Sequence variants of a minibinder against a Halosegnis DUF7260 protein

A tyrosine was the most distinctive residue of this site on the DUF7260 domain-containing protein from Halosegnis. It sat on a helix and presented a broad aromatic ring among hydrophobic residues, prolines and charged side chains. All structures and binding effects described here were estimated by computation and would have to be confirmed by experiment.

Target sequence: MAQTAIESLDEARETLREERRRVADEREAFDRFAHLLAGVEAETPTADTGSRALLVDGGASAGARAVRDHYRSTVMSVPHYDSDYGDSYRESLAIEFGPDVAAALDSGFDARTKQAVHAAARDAHADRDRFVDALDGEAVALANHRERCLAIAEECLDIADEARDCADYGTLDALRTRCLTLEADCDDLAGERQRAVRACRVDLGLPDAYPNLQEYLYAPLGVDYPVLAATTDIAARLRDCRQTVERRLALAS

Starting minibinder, 67 residues: GYTLEEFVEKMLEFADIIEEFTGLDFSGLYEELEESESLEEDIKIIQKYIRKGIVPYIKAAAEDNNS

Modelled complex:
């Protein structure tokens, strides 16, 4: 019972850790790409000579090819790339940087194109950084919640052990009061969690009608809110423990 | 909370919205779901597709709400 609730919290923490690893790898990949891109020299446009058609006929520009090689060796080389995305360079570029930046790279690699690609790479990195920040906030909340749940569950076991062979009215009444205090602590913990979940949605700008970060993260576990469910389970066991103590109080009178 | 079936439906609706906003091609999602043998498997499949677009979707959704 208490072990099952803690196991659910540990499953949520592992799921979160895996998502954070994937997003952090992508963040680092875009940072590495931006650094490599800085080393690719912009090319002089050929538009004033009317040579654009000849450049295309002679193959991709050296700058555009270098960008492709760097993108493939960084962004498209994260460990989860094939399983999670599995798209082509051109598809990835259009999704991550937009169709206009992708089209500009088809035409060459002048200074304007280089600046646009670099800005897009920095934006992609910043988007991942914001998402990692949200995941880190969730990780801190899970660790704190787990620690508090474990402490309450251990106290519940201690109360049950103390009550098992106790016939003393005063001792049983004190144990009942401890259960009531711990039940209130669970209520406070659940309210705190609900407020944190609402604050996270506001910080990310997610519409109310659709899944929040926690629903997205914990979908593989088949539950909406595993942290709240674990807290509720512990509270139910405290109520059962208190009812047992109350029955023994009646017999001791 | 949702039944497991309601949750799968909610996740599919989210995947459809992500596809619309990002331009990703999720036609493979429905092919994989036809081969699925459980609602638990369905959730894992849908989650895979949502992950492809979640970052650009959050960006697009925040921009719409702030406009």
């Amino acid at each position: 019972m208490a072990q099952t609730a803690i196991e659910s919290l540990d499953e949520a923490r592992e799921t979160l850790r895996e998502e954070r690893r994937r997003v952090a790898d992508e963040r680092e990949a875009f940072d590495r790409f931006a650094h490599l891109l800085a080393g690719v020299e912009a090319e002089t446009p050929t538009a004033d000579t009317g040579s654009r058609a000849l450049l295309v006929d002679g193959g991709a520009s050296a700058g555009a090819r270098a960008v492709r090689d760097h993108y493939r060796s960084t962004v498209m080389s994260v460990p989860h790339y094939d399983s999670d995305y599995g798209d082509s360079y051109r598809e990835s570029l259009a999704i991550e940087f937009g169709p206009d930046v992708a089209a500009a790279l088809d035409s060459g690699f002048d200074a304007r194109t280089k600046q646009a690609v670099h800005a897009a790479a920095r934006d992609a990195h910043a988007d991942r950084d914001r998402f990692v920040d949200a995941l880190d906030g969730e990780a801190v909340a899970l660790a704190n919640h787990r620690e508090r749940c474990l402490a309450i569950a251990e106290e519940c076991l201690d109360i049950a052990d103390e009550a098992r062979d106790c016939a003393d009215y005063g001792t049983l009444d004190a144990l009942r009061t401890r259960c009531l205090t711990l039940e209130a602590d669970c209520d406070d913990l659940a309210g705190e969690r609900q407020r944190a979940v609402r604050a996270c949605r506001v910080d990310l700008g997610l519409p109310d009608a659709y899944p929040n970060l926690q629903e997205y993260l914990y979908a593989p576990l088949g539950v909406d809110y595993p942290v709240l469910a674990a807290t509720t389970d512990i509270a139910a066991r405290l109520r059962d423990c208190r009812q047992t103590v109350e029955r023994r109080l009646a017999l001791a009178s | 909370g949702y039944t497991l079936e309601e949750f799968v439906e909610k996740m599919l609706e989210f995947a459809d919205i992500i596809e619309e906003f990002t331009g990703l091609d999720f036609s493979g999602l429905y092919e994989e779901l036809e081969e699925s043998e459980s609602l638990e498997e369905d959730i894992k499949i849908i989650q895979k597709y949502i992950r492809k677009g979640i970052v650009p979707y959050i960006k697009a959704a925040a921009e719409d709400n702030n406009s």

That tyrosine, the target's Tyr216, lay against helix 3 of the binder, while helix 1 met the target's Tyr210, Pro211 and Ala219. The starting design served as the first lead, and each candidate was made from the current lead and compared with it.

1. The first candidate changed valine 55 to leucine in helix 3, where the valine had rested on the target's Asp127 and Arg128. Predicted binding was about the same, and the mutation was not kept. Leu55 touched Arg128 and Phe131, apparently trading one contact for another.

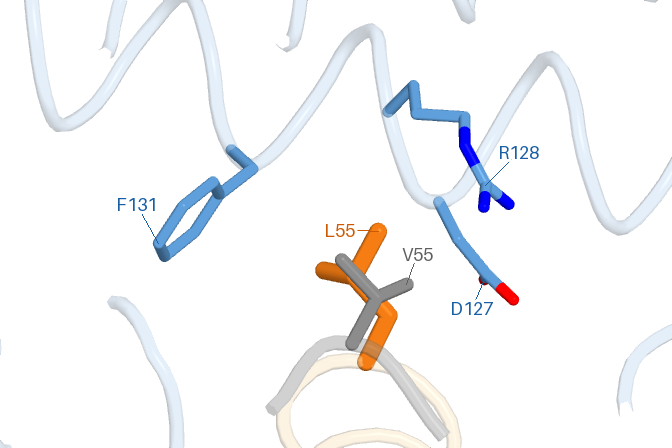
Valine 55 to leucine, with the old side chain gray, the new one orange, and the target's Asp127, Arg128 and Phe131 blue. In every panel, a dashed line is a polar contact in that particular model; the discussion ignores those that don't recur across predictions.

2. Tyrosine 2 to asparagine was paired with alanine 61 to leucine. Tyr2, in the N-terminal loop, had touched and hydrogen-bonded to the target's Asp224, and Ala61 in helix 3 had met its Pro207. The pair was expected neither to help nor to hurt and was set aside. Asn2 made no lasting contact, while Leu61 added the target's Leu206, so a loss and a gain may have cancelled.

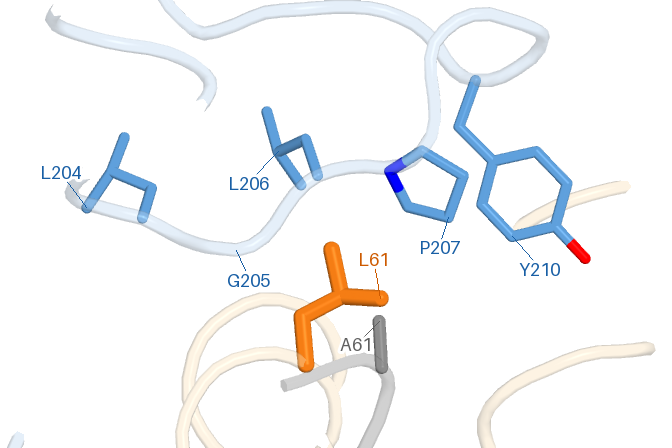
Alanine 61 to leucine near the target's Leu206, Pro207 and Tyr210.

3. Lysine 52 to tryptophan replaced a helix 3 residue lying against the target's Tyr85. With little change in predicted binding, the current lead stayed. The indole also reached the target's Ile95, but packing lost elsewhere may have offset this.

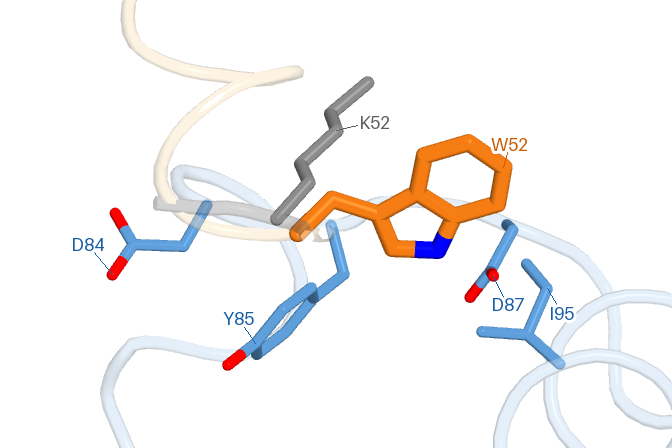
Lysine 52 to tryptophan beside the target's Tyr85, Asp87 and Ile95.

4. Alanine 61 to valine put a branched side chain where a methyl had touched the target's Pro207. The candidate was predicted to bind about as tightly and was not retained. Val61 met the target's Leu206 instead, which suggested that the contact had merely moved.

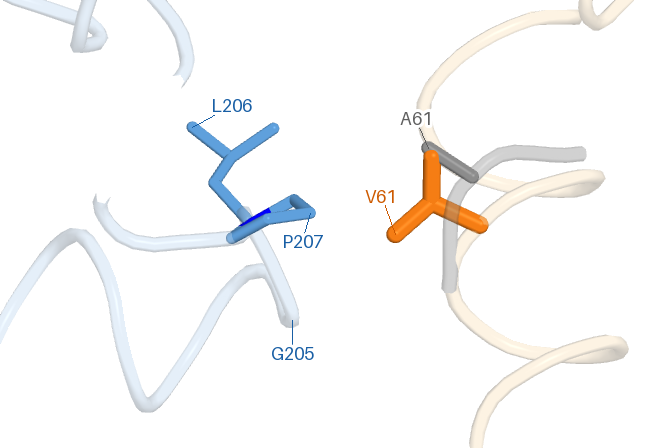
Alanine 61 to valine by the target's Gly205, Leu206 and Pro207.

5. Isoleucine 17 to tyrosine came with glutamine 47 to tyrosine. Ile17 in helix 1 had touched the target's Tyr210, while Gln47 in helix 3 had met its Pro220 and hydrogen-bonded to the Tyr216 backbone. Predicted binding stayed level, and neither was kept. The rings contacted the same partners without that hydrogen bond, so their bulk seemed to offer no net benefit.

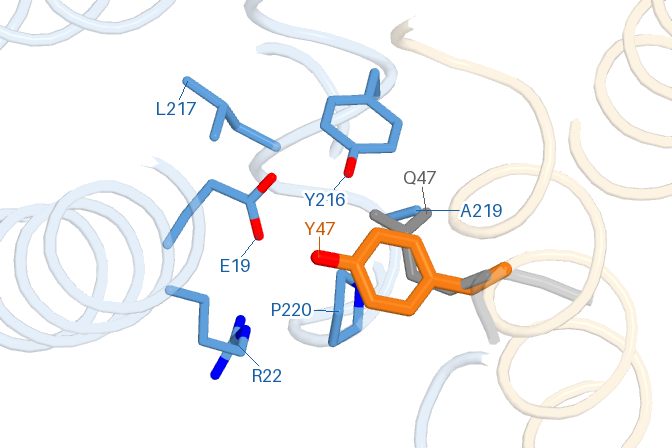
Glutamine 47 to tyrosine near the target's Tyr216 and Pro220.

6. Tyrosine 2 to phenylalanine removed the hydroxyl from the ring beside the target's Asp224. The expected effect was neutral, so tyrosine stayed. Phe2 still lay against Asp224 without the backbone hydrogen bond, and a new salt bridge from the binder's Lys10 to that aspartate may have compensated.

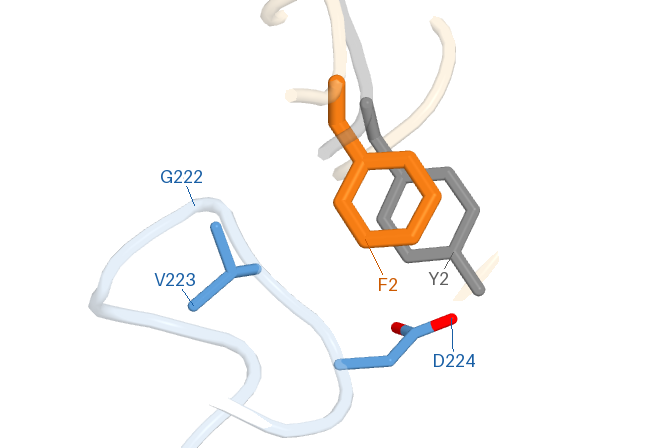
Tyrosine 2 to phenylalanine by the target's Gly222, Val223 and Asp224, with the old binder laid onto the new pose.

7. Lysine 48 to leucine and lysine 52 to tyrosine both altered helix 3. Lys48 had only grazed the target's Ser83, and Lys52 had leaned on its Tyr85. The candidate was predicted to bind far more weakly and was dropped. It could not be placed reliably on the target. Removing two positive charges near the target's Asp84 and Asp87 was a plausible cause, though neither mutation could be blamed alone.

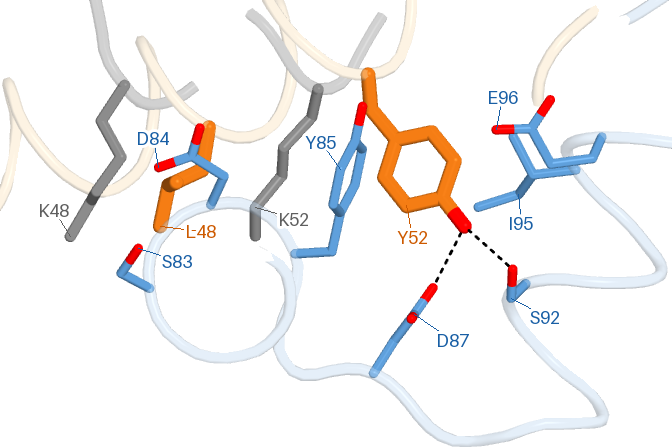
Lysine 48 to leucine and lysine 52 to tyrosine near the target's Ser83, Asp84, Tyr85 and Asp87.

8. Isoleucine 54 to phenylalanine enlarged a helix 3 residue that had just brushed the target's Phe131 and Tyr216. This candidate was predicted to bind far more tightly and became the current lead. Phe54 nestled against the target's Phe131, Leu213 and Tyr216, and the binder's Phe14 also reached Tyr216. The ring probably filled a hydrophobic hollow that isoleucine had been too short to occupy.

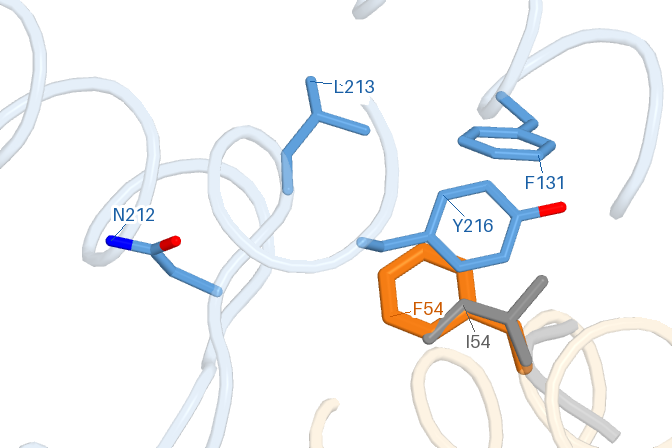
Isoleucine 54 to phenylalanine among the target's Phe131, Leu213 and Tyr216.

9. Alanine 61 to asparagine changed a residue that now touched the target's Leu206. The mutation was expected to hurt and was discarded. Asn61 met the target's Gly205 instead, and the binder's Tyr57 lost its hydrogen bond to the target's Pro211 backbone. Since valine and leucine had been tolerated in the earlier lead, polarity seemed a likelier cause than size.

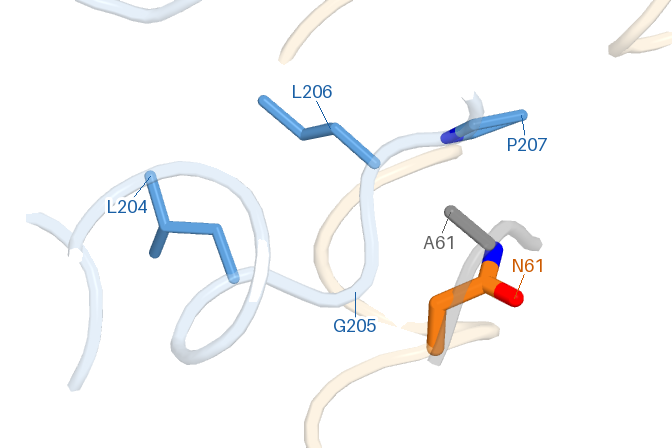
Alanine 61 to asparagine beside the target's Gly205 and Leu206.

10. Isoleucine 58 to threonine altered a helix 3 contact with the target's Phe131. Weaker binding was predicted, and the current lead stood. Thr58 touched the target's Leu206 but not Phe131, and a small polar side chain probably suited these nonpolar neighbours poorly.

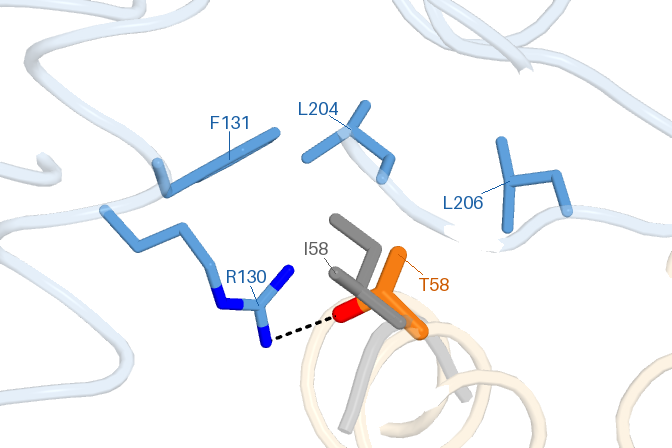
Isoleucine 58 to threonine near the target's Phe131 and Leu206.

11. Arginine 51 to phenylalanine was combined with isoleucine 58 to lysine. Arg51 in helix 3 had formed salt bridges with the target's Glu19 and Asp84, despite lying near its Arg22, and Ile58 had touched its Phe131. Together they were expected to hurt greatly and were rejected. No dependable bound arrangement emerged. Lost salt bridges, a charge in a hydrophobic patch, or both could have been responsible.

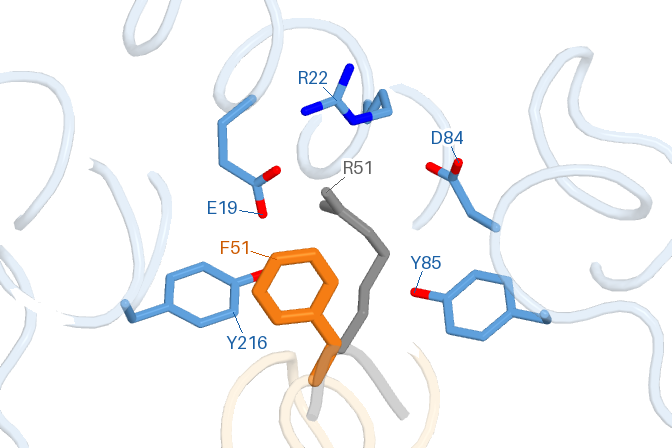
Arginine 51 to phenylalanine by the target's Glu19, Arg22 and Asp84, with the variant laid onto the earlier design's pose.

12. Isoleucine 58 to leucine moved the branch point of the side chain facing the target's Phe131. Tighter binding was predicted, making this the current lead. Leu58 reached both Phe131 and the target's Leu206, so its shape probably spanned the patch better.

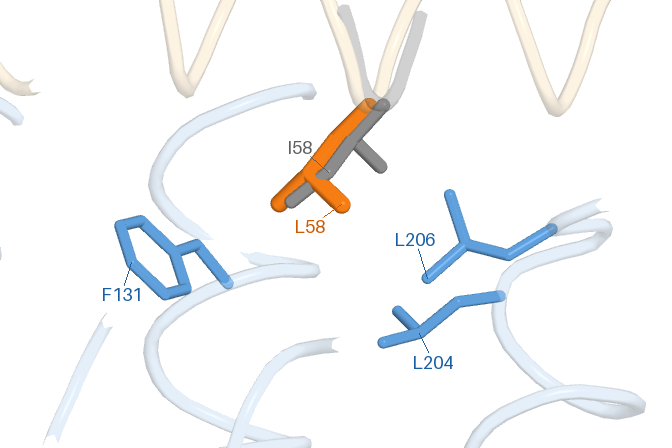
Isoleucine 58 to leucine with the target's Phe131, Leu204 and Leu206.

13. Alanine 62 to arginine lengthened a helix 3 residue in faint contact with the target's Leu204. Predicted binding hardly moved, and alanine stayed. Arg62 formed a salt bridge with the target's Asp127, but the binder's Lys59 lost its own. That exchange, along with the target's nearby positive Arg130, may have erased any gain.

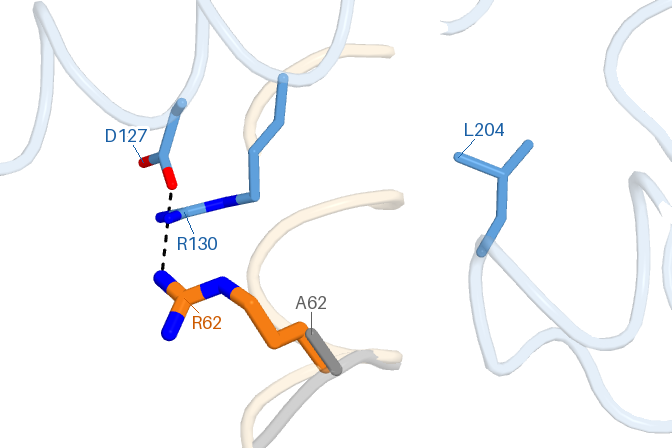
Alanine 62 to arginine near the target's Asp127, Arg130 and Leu204.

14. Isoleucine 17 to leucine accompanied aspartate 64 to isoleucine. Ile17 had rested on the target's Tyr210 and Pro211, whereas Asp64, late in helix 3, had no stable partner on the target. The pair was expected to help, and both entered the current lead. Leu17 kept the same partners, Ile64 gained none, and the binder's Glu20 now hydrogen-bonded to Tyr210. The contacts did not reveal which mutation mattered.

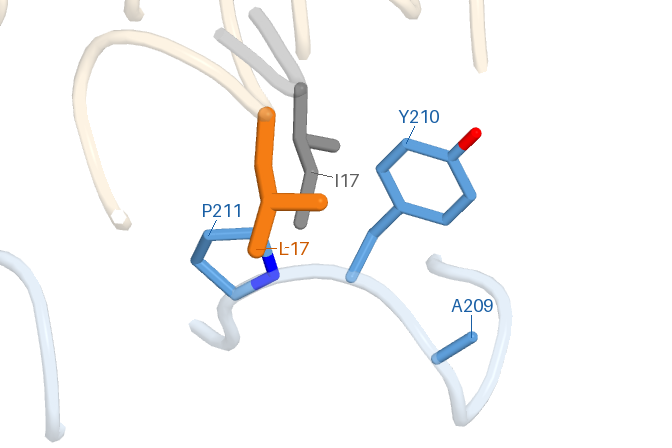
Isoleucine 17 to leucine beside the target's Tyr210 and Pro211.

15. Phenylalanine 7 to threonine and phenylalanine 21 to valine replaced two rings in helix 1. Phe7 had touched the target's Ala219 and Pro220, and Phe21 its Pro207 and Tyr210. Predicted to bind more tightly, this candidate became the current lead. Thr7 only skimmed the target and Val21 retained Tyr210. Meanwhile the binder's Met11 reached Ala219, and its Tyr2 gained a backbone hydrogen bond with the target's Gly222. Smaller side chains may have let the helix settle differently, but their separate effects were unknown.

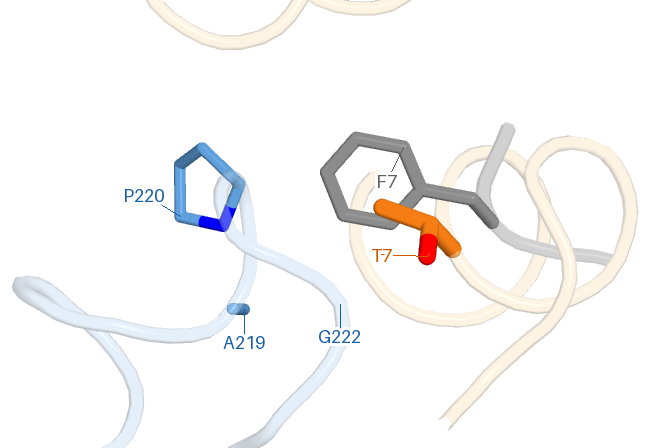
Phenylalanine 7 to threonine by the target's Ala219, Pro220 and Gly222.

16. Lysine 10 to glycine changed a helix 1 residue that had formed a salt bridge with the target's Asp224. No clear change in binding was predicted, and lysine was retained. Gly10 made no steady contact, and the binder's Tyr2 lost its hydrogen bond to Asp224, suggesting that these polar links contributed little.

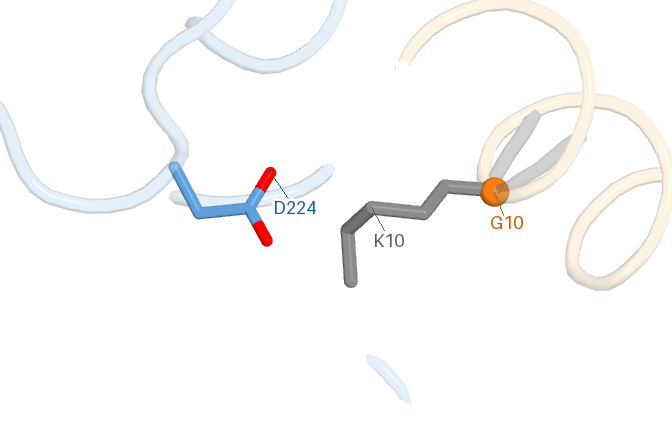
Lysine 10 to glycine near the target's Asp224.

Candidate 15 was the best overall and was predicted to bind far more tightly than the start, with a confidently modelled interface. It carried Thr7, Leu17, Val21, Phe54, Leu58 and Ile64.

Final sequence: GYTLEETVEKMLEFADLIEEVTGLDFSGLYEELEESESLEEDIKIIQKYIRKGFVPYLKAAAEINNS

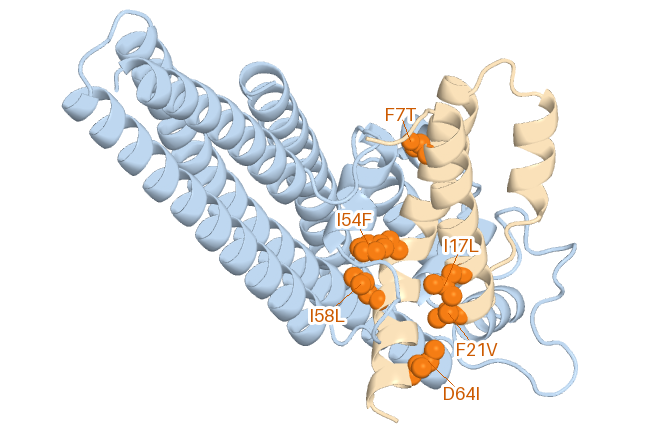
The final complex, with the target pale blue, the binder pale orange, and side chains that differ from the start as orange spheres.

The predictions favored an interface built on helix 3, with an aromatic ring at binder position 54 against the target's Phe131, Leu213 and Tyr216, and leucine at 58 beside its Leu206. On helix 1 they favored Leu17 and Val21 against the target's Tyr210 and a small residue at 7, although these, like Ile64, were only assessed in pairs. The preferred design also kept Arg51, Lys48 and Lys52 facing the target's acidic region around Glu19, Asp84 and Asp87. The predictions disfavored polar residues at 58 and 61, as well as both paired mutations that removed positive charge from that region, while extra bulk at 47, 52, 55, 61 or 62 brought no expected gain.